The target is a jacalin-type lectin domain-containing protein from Sordariales.

Target sequence: MRFSPTLLLLSLTTLATAAIWPQSFWASTHQIGGSGGTPFTLVAEYGTYVQRIRFCWNDNYLRGIRLTYRNGVQVVTGREEGSCNSYTLNEAKTELIRSMTLWGDGKGSKAGRVKFVTSLGVTYDVGKKDTNGQESFQMDVGSGVLLGFIGRSGLDIDKLSPVFLRSGL

Starting antibody Fv, numbered sequentially along each chain: VH: EVQLVQSGAEVKKPGASVKVSCKASGYTFTDYYMYWVRQAPGQGLEWIGEIIPEDGRTNFNEKFKSRATLTVDTSTSTAYLELSSLRSEDTAVYYCARAGNETYWGQGTLVTVSS VL: DIQMTQSPSSLSASVGDRVTITCKASQNIYTTLAWFQQKPGKAPKGLIRSASTLLSGVPSRFSGSGSGTDFTLTISSLQPEDFATYYCQQVSGGVRTFGQGTKVEIK

Modelled complex:
């Protein structure tokens, strides 16, 4: 065998992966959720950004994420099962994310809810319905340009943080 | 396998409209943008615009914005380009293409505009 | 709109030659550039996305490089099936634009 399973995975990852935005361009991140699953990085290739966001969830936590970047590339983590909702940022009106808050699931095991508000006054709010008193964090949205998400996932979204392009660029 | 199958060739007079269809299969139609490109005889490729099938939102090359309409029918997984007020310079092959990690193209539809 | 300028507009080459095609953007597009191949009477075919990422099924003799405004498509050893017209496309802005094309002909 020319590659071990680990080496093959790394080779395929490096061959298939264009360079993402370097971390020096990222606003501060804060991961919320638990320690299950395996790490993921769903961050835009250098120069592009998230145009469309889809979360899927059940009554208890977030299940899956699909992102569409402006260059057409799509990435998925977790499972697209349960209730799903998508939002497309308005390219023509230069729509930005003004604020974003994430919640845990109330048990320290998964990401539970995501809410963001855009510069056009649109609210996107999905996930576990009753999150009063649960761990939450209002994320650093930087310039308001969403580059993607990092965290941990498996069958569900175990841990999650947005990655925004930092201010002043 | 991803396939985009376009409607057949059209012959039109100046001032008329044309509507080209693009039927998609082999993927979840609402998950990907569809864009339209044309190519006049002996010329290069020209981007017309794009549509997001899930919500119908569009974005256009300014050159076409006043005359082009992009629509979808999600129940049949079909995208449409309508171009109005046709002129002889609109003679071209019109392609649909699905954006994504790879781009897939329809076979093209020749539209001929002559008096 | 972002203008894309290809050079040369055409070239003649022999099987086995190294062929280089350039594409220049009117403003910084980072790495958001694709390359396409088109043979007469056929739809275009994707070769490269994001300046340097080879698409599935594309022979390894094709490579792309560049960032910012200057981009290059290279065919390391031209084959008979590579005679075609090549287009770059920027996908950075809200409007996508193609270069005018480069026709590669057999000498």
């Amino acid at each position: 065998m020319r590659f071990s399973p680990t080496l093959l995975l790394l080779s395929l990852t490096t061959l298939a992966t264009a360079a993402i935005w370097p971390q020096s361009f990222w606003a501060s991140t804060h991961q919320i959720g638990g320690s299950g699953g395996t790490p993921f990085t769903l961050v835009a290739e250098y120069g592009t950004y998230v145009q469309r966001i889809r979360f899927c969830w059940n009554d208890n936590y977030l299940r899956g994420i699909r992102l569409t970047y402006r260059n057409g590339v799509q990435v998925v983590t977790g499972r697209e099962e349960g209730s799903c909702n998508s939002y497309t940022l308005n390219e023509a009106k230069t729509e930005l994310i003004r604020s974003m808050t994430l919640w845990g699931d109330g048990k320290g095991s998964k990401a539970g809810r995501v809410k963001f508000v855009t510069s056009l006054g649109v609210t996107y709010d999905v996930g576990k319905k009753d999150t009063n008193g649960q761990e939450s964090f209002q994320m650093d949205v930087g310039s308001g340009v969403l580059l993607g998400f990092i965290g941990r996932s498996g069958l569900d979204i175990d841990k999650l943080s947005p990655v925004f392009l930092r201010s002043g660029l | 396998e991803v396939q985009l199958v376009q409607s057949g060739a059209e012959v039109k007079k100046p001032g008329a409209s044309v509507k080209v269809s693009c039927k998609a299969s082999g993927y979840t139609f609402t998950d990907y943008y569809m864009y339209w490109v044309r190519q006049a005889p002996g010329q290069g490729l020209e981007w017309i615009g794009e549509i997001i099938p899930e919500d119908g939102r569009t974005n256009f090359n300014e050159k076409f914005k006043s005359r082009a309409t992009l629509t979808v029918d999600t129940s049949t997984s079909t995208a449409y380009l309508e171009l109005s007020s046709l002129r002889s310079e609109d003679t071209a092959v019109y392609y649909c293409a699905r954006a994504g990690n790879e781009t897939y193209w329809g076979q093209g539809t020749l539209v001929t505009v002559s008096s | 709109d972002i203008q894309m300028t290809q050079s040369p507009s055409s070239l003649s080459a022999s099987v086995g030659d190294r062929v280089t095609i350039t594409c220049k953007a009117s403003q910084n597009i980072y790495t958001t550039l694709a390359w396409f191949q088109q043979k007469p009477g056929k739809a275009p075919k994707g070769l490269i996305r994001s300046a340097s990422t080879l698409l599935s099924g594309v022979p390894s003799r094709f490579s792309g490089s560049g960032s910012g405004t200057d981009f290059t498509l290279t065919i390391s050893s031209l084959q008979p099936e590579d005679f075609a017209t090549y287009y770059c496309q920027q996908v950075s802005g809200g409007v996508r634009t193609f270069g005018q094309g480069t026709k590669v002909e057999i000498k």

All structures and outcomes described here are computed predictions, and none has been tested by experiment.

The first candidate carries VH D31E. In CDR-H1, VH Asp31 forms salt bridges with the target's Arg54 and Arg66 and a backbone hydrogen bond to its Gln74. (Residues named without VH or VL belong to the target.) The modelled interaction is essentially unchanged, and the starting design remains the baseline. Glutamate keeps the same partners, which suggests that the flexible arginines accommodate either length of acid. Elsewhere, the backbone of VL Gly94 gains a hydrogen bond to Glu91.

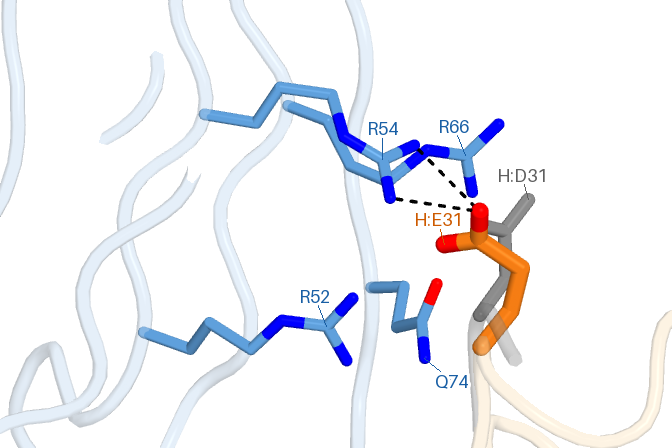
VH D31E beside Arg52, Arg54, Arg66 and Gln74, with the old side chain in gray, the new one in orange and target residues in blue. Throughout, dashed lines are the polar contacts of just the one model drawn; the discussion ignores those that don't recur across predictions.

The next candidate combines VH Y33F with VL R49K/T53S. VH Tyr33 rests against Gln51 and hydrogen-bonds to it. The framework residue VL Arg49 pairs with Glu45 and contacts Val73, while VL Thr53 only grazes Ala16 and Ala18. The combination is computed to be neutral, so the baseline stands. The phenylalanine gives up the hydrogen bond but lies against Gln51, Arg52 and Thr68. The lysine keeps the salt bridge without the Val73 contact, and the serine bonds to the backbone of Ala18. Small gains and losses may cancel.

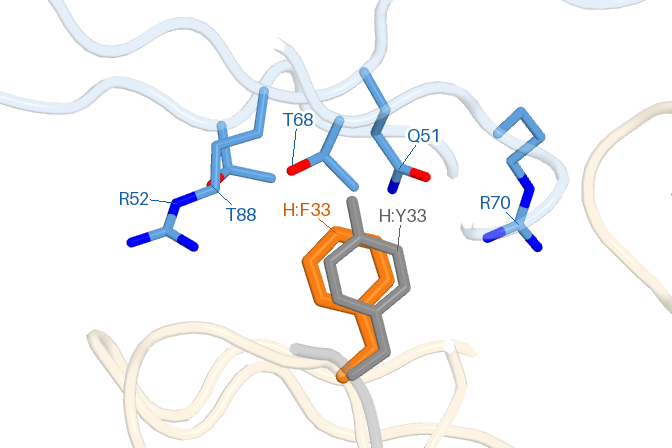
VH Y33F with Gln51, Arg52, Thr68, Arg70 and Thr88.

VL T31A alters a CDR-L1 threonine that hydrogen-bonds to the backbone of Tyr46. The modelled interaction gets stronger, and this candidate becomes the baseline. Alanine sits against Tyr46, and the two residues share a hydrogen bond between their main chains. VL Ser50 also settles against Glu45, and the bond from VL Gly94 to Glu91 appears again. The smaller side chain probably lets the two loops fit closely, with no need for a hydroxyl.

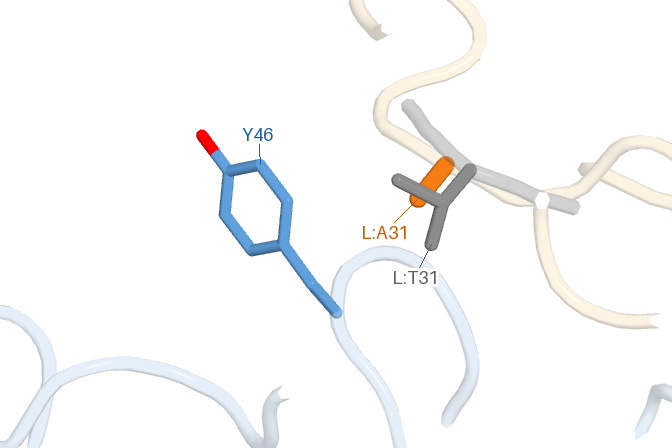
VL T31A next to Tyr46.

In CDR-H2, VH D55E lengthens an aspartate that lies just within reach of Thr88. The modelled interaction holds level, and the substitution is not kept. Glutamate forms a salt bridge with Arg52 and a hydrogen bond to Thr88, but VH Thr30 loses its backbone bond to Arg52. Since VH Glu54 already pairs with that arginine, another acid may add little.

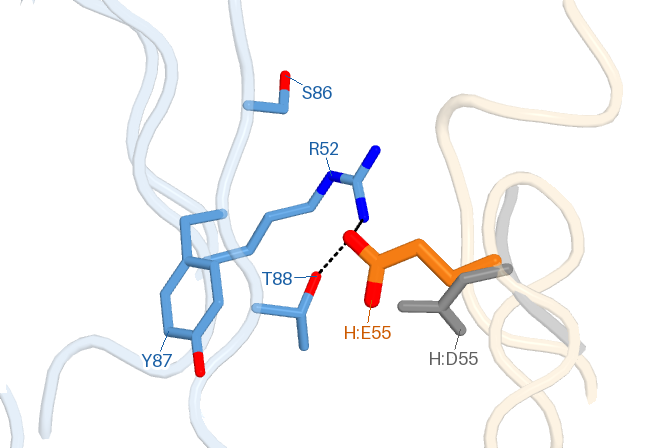
VH D55E with Arg52, Ser86, Tyr87 and Thr88.

Another candidate joins VH D55P/R57F to VL T32R. Beside the marginal VH Asp55, VH Arg57 lies along Thr88 and hydrogen-bonds to its backbone. VL Thr32 nestles against Gly47 and Thr48. This set is computed to be unfavorable and is dropped. The proline contacts Thr88, and the phenylalanine covers Thr88, Leu89 and Asn90 but cannot supply the side-chain hydrogen bond. The new arginine bonds to the backbone of Gly47 and leaves Thr48. VH Thr30 and VH Tyr33 lose their bonds to Arg52 and Gln51, although VH Glu54 gains backbone bonds. The added nonpolar contact apparently does not repay the disturbed polar network.

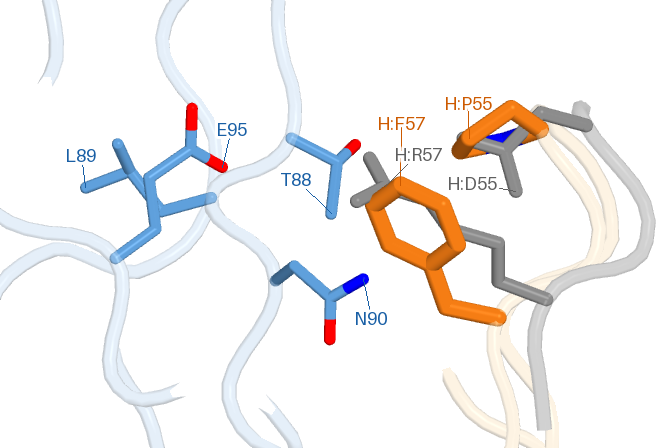
VH D55P/R57F near Thr88, Leu89, Asn90 and Glu95.

VH Y32T/E54Y is then paired with VL Y30M. VH Tyr32 leans on Gln74, VH Glu54 forms a salt bridge with Arg52, and VL Tyr30 fits against Trp21, Tyr46 and Gly47. The modelled interaction gets much weaker, and the candidate is discarded. The antibody adopts a different pose, in which the threonine bonds to Ser28, the new tyrosine finds no stable partner, and the methionine lies against Trp21, Tyr49 and Leu165. Removing two aromatic rings and a charge together probably leaves too little to hold the original orientation, though their separate shares are unknown.

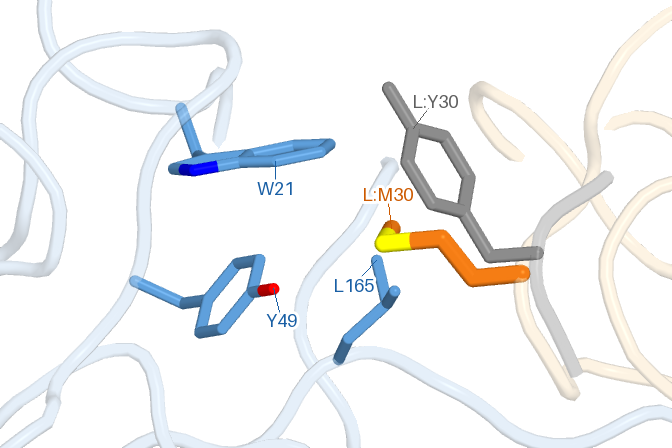
VL Y30M with Trp21, Tyr49 and Leu165, the baseline antibody superposed on the candidate's pose.

Both CDR3 loops change in VH N101V with VL V91N/S92L. VH Asn101 contacts Val73 and hydrogen-bonds to the backbone of Gln74. VL Val91 rests on Asn71, and VL Ser92 skims Gly47 and Tyr49. The result is computed to be strongly unfavorable, leaving the baseline in place. The new valine still meets Val73 but has no polar group to offer Gln74, while the asparagine and leucine hardly reach the target. CDR-H1 also loses contacts with Arg52, Arg54 and Gln74, so loosening the center of the interface may unsettle its neighbors.

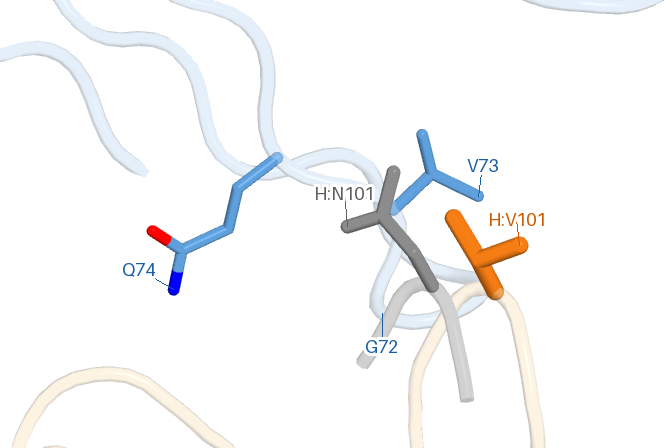
VH N101V beside Gly72, Val73 and Gln74.

The following candidate has VH Y32W and VL R96S. The first substitution enlarges the ring against Gln74. The second removes an arginine that hydrogen-bonds to the backbone of Arg70, despite lying near that residue's positive charge. The modelled interaction gets far weaker, and neither change is retained. No reliable pose emerges, so contacts cannot explain the result. Tryptophan may be too bulky, or the backbone bond may be worth more than the repulsion costs.

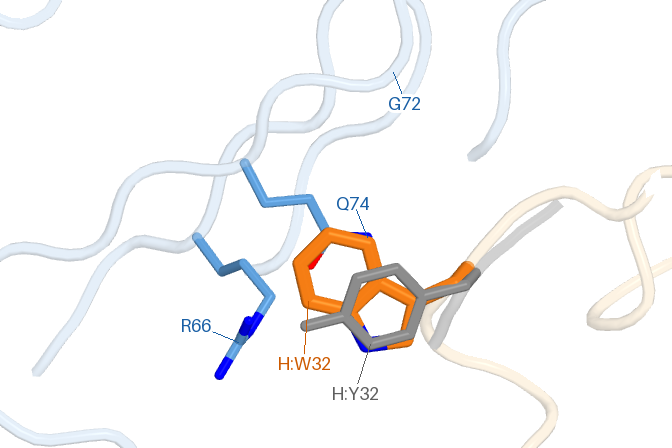
VH Y32W with Arg66, Gly72 and Gln74, the candidate superposed on the baseline's pose.

VH D31Y is tested alone. In the current baseline, VH Asp31 pairs with Arg54 and bonds through its backbone to Gln74. The substitution is computed to be highly unfavorable and is rejected. Tyrosine lies against Arg66 and preserves the backbone bond, but the salt bridge disappears, the pose shifts, and VH Thr30 releases Arg52. Because glutamate is tolerated here and tyrosine is not, this arginine-rich patch appears to need a negative charge, although the ring's bulk may also count.

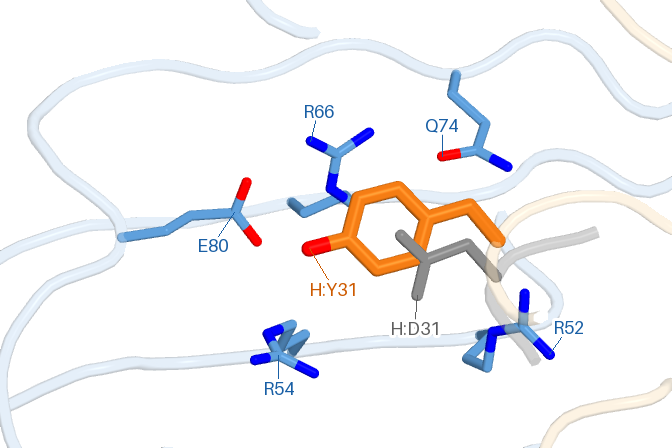
VH D31Y among Arg52, Arg54, Arg66, Gln74 and Glu80.

Next comes VH D31E/R57K with VL T53I. The baseline has VH Asp31 paired with Arg54, VH Arg57 against Thr88, and VL Thr53 bonded to the backbone of Ala18. The modelled interaction gets stronger, and all three substitutions enter the baseline. Glutamate engages both Arg54 and Arg66, lysine preserves the contact and backbone bond at Thr88, and isoleucine moves against Glu45. VH Asp55 now reaches Arg52 and Thr88, and VH Asn59 meets Ala92, while VH Thr30 loses its bond to Arg52. Fuller pairing of the target's arginines may contribute, but VH D31E alone was neutral in the starting design, so no single substitution can take the credit.

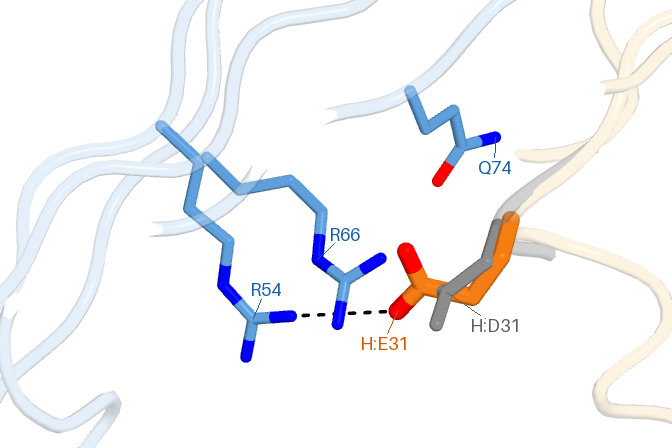
VH D31E with Arg54, Arg66 and Gln74.

VH A99L/G100Y is combined with VL R49H. In CDR-H3, VH Ala99 brushes Gly72, and VH Gly100 makes faint contact from Asn71 to Val73. VL Arg49 lies against Val73 and Glu45, forming a salt bridge with the latter. The modelled interaction weakens, and the baseline is retained. The tyrosine covers Asn71 to Val73, but the leucine has no lasting contact and the histidine keeps only Val73. VL Ser50 also loses its bond to Glu45, and VL Tyr30 leaves Trp21. Histidine is shorter than arginine and mostly uncharged, so the loss of partners for Glu45 is a plausible cause, as is crowding by the tyrosine.

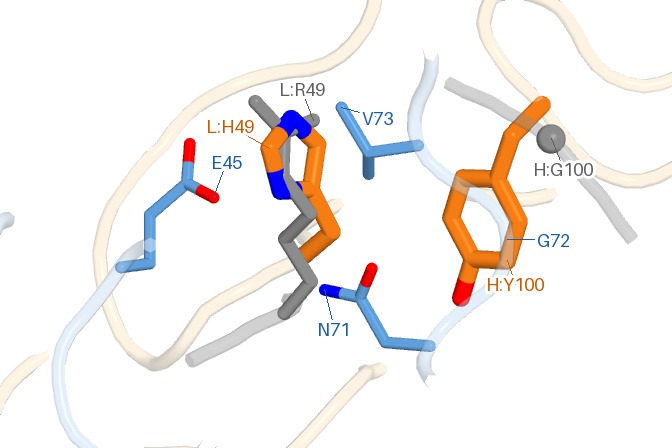
VL R49H and VH G100Y with Glu45, Asn71, Gly72 and Val73.

A further candidate carries VH Y35Q/N101H and VL R49Y. VH Tyr35 has no consistent target contact, VH Asn101 holds Val73 and the backbone of Gln74, and VL Arg49 pairs with Glu45. These changes are computed to be very unfavorable and are set aside. The glutamine remains out of contact, the histidine bonds to Glu45 instead of Gln74, and the new tyrosine scarcely reaches Ala18 and Glu45. VH Glu31 loses Arg54, and VL Ala31 loses its main-chain bond with Tyr46. A hydrogen bond to Glu45 seems a poor replacement for the salt bridge and the Gln74 bond together.

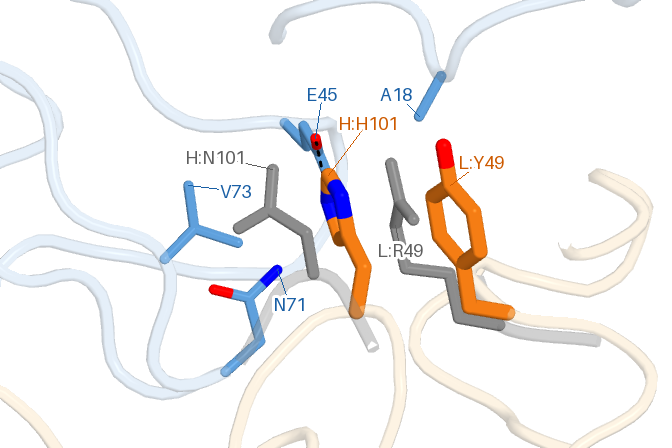
VH N101H and VL R49Y with Ala18, Glu45, Asn71 and Val73, the baseline antibody superposed on the candidate's pose.

VH I52V/A99L shortens the CDR-H2 isoleucine that touches Thr88 and enlarges the alanine at the edge of Gly72. The modelled interaction strengthens, making this the new baseline. Valine now lies against Arg52, while leucine only grazes Asn71 and Gly72. VL Val91 gains contact with Arg70, and VH Asn59 leaves Ala92. These modest changes do not clearly explain the gain, which may reflect better seating of the loops. VH A99L also appeared in an unfavorable combination, so its own effect is unresolved.

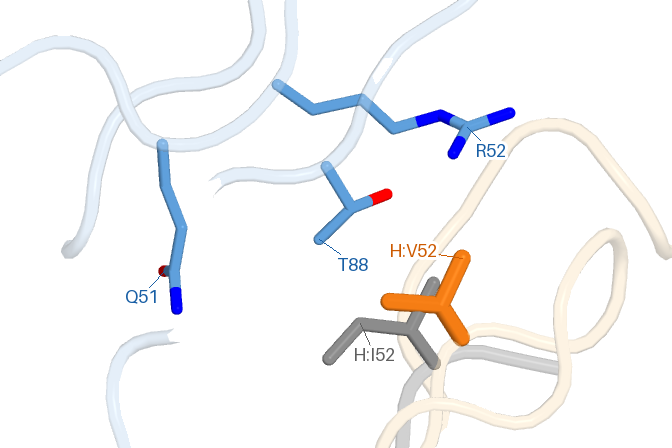
VH I52V with Gln51, Arg52 and Thr88.

VH E54D/N59W is tried with VL T32L. VH Glu54 pairs with Arg52, VH Asn59 contacts Glu91, and VL Thr32 sits against Gly47 and Thr48. The set is computed to be unfavorable and is not adopted. Aspartate keeps the salt bridge, tryptophan lies on Gln51 and Thr88, and leucine extends to Asn71. However, VL Ala31 loses both its contact and its bond with Tyr46, and VL Tyr30 leaves Trp21. The larger leucine may push CDR-L1 away from the target, though it is not tested alone.

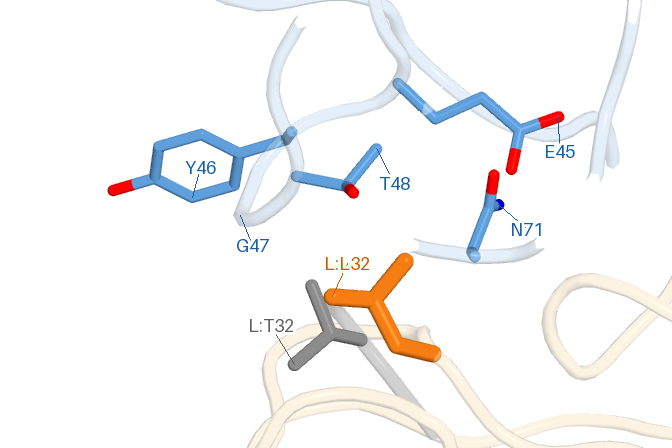
VL T32L with Glu45, Tyr46, Gly47, Thr48 and Asn71.

The best design overall carries VH D31E/I52V/R57K/A99L and VL T31A/T53I. Its modelled interaction is much stronger than that of the starting design, and its interface is predicted with confidence.

Final sequence: VH: EVQLVQSGAEVKKPGASVKVSCKASGYTFTEYYMYWVRQAPGQGLEWIGEIVPEDGKTNFNEKFKSRATLTVDTSTSTAYLELSSLRSEDTAVYYCARLGNETYWGQGTLVTVSS VL: DIQMTQSPSSLSASVGDRVTITCKASQNIYATLAWFQQKPGKAPKGLIRSASILLSGVPSRFSGSGSGTDFTLTISSLQPEDFATYYCQQVSGGVRTFGQGTKVEIK

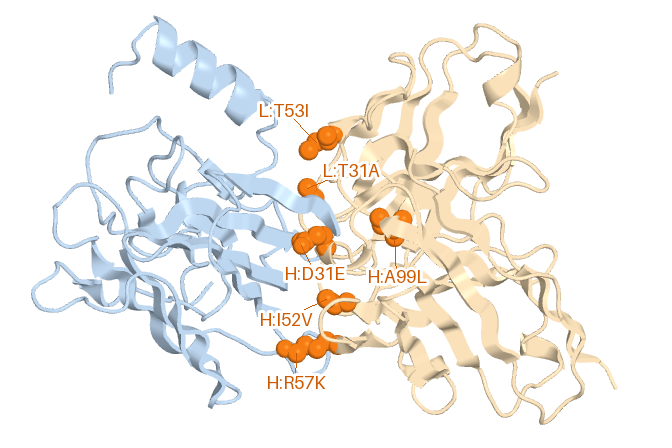
The final complex, with the target in pale blue, the antibody in pale orange and the side chains that differ from the start as orange spheres.

Against this target, the predictions favor an acidic heavy-chain surface: VH 31 facing Arg54 and Arg66, VH 54 and 55 facing Arg52, and VH 50 facing Arg70. Glu45 is best met by a long, positively charged side chain at VL 49. The favored designs also keep hydrogen-bond donors for the target's backbone, with lysine or arginine at VH 57 for Thr88, asparagine at VH 101 for Gln74, and arginine at VL 96 for Arg70. They retain aromatic rings at VH 32, VH 33 and VL 30, and have small residues at VL 31 and 32, where CDR-L1 meets Tyr46 to Thr48.

The predictions disfavor trading a salt bridge or backbone bond for extra bulk. That evidence is clearest at VH 31, and elsewhere it rests on combined substitutions.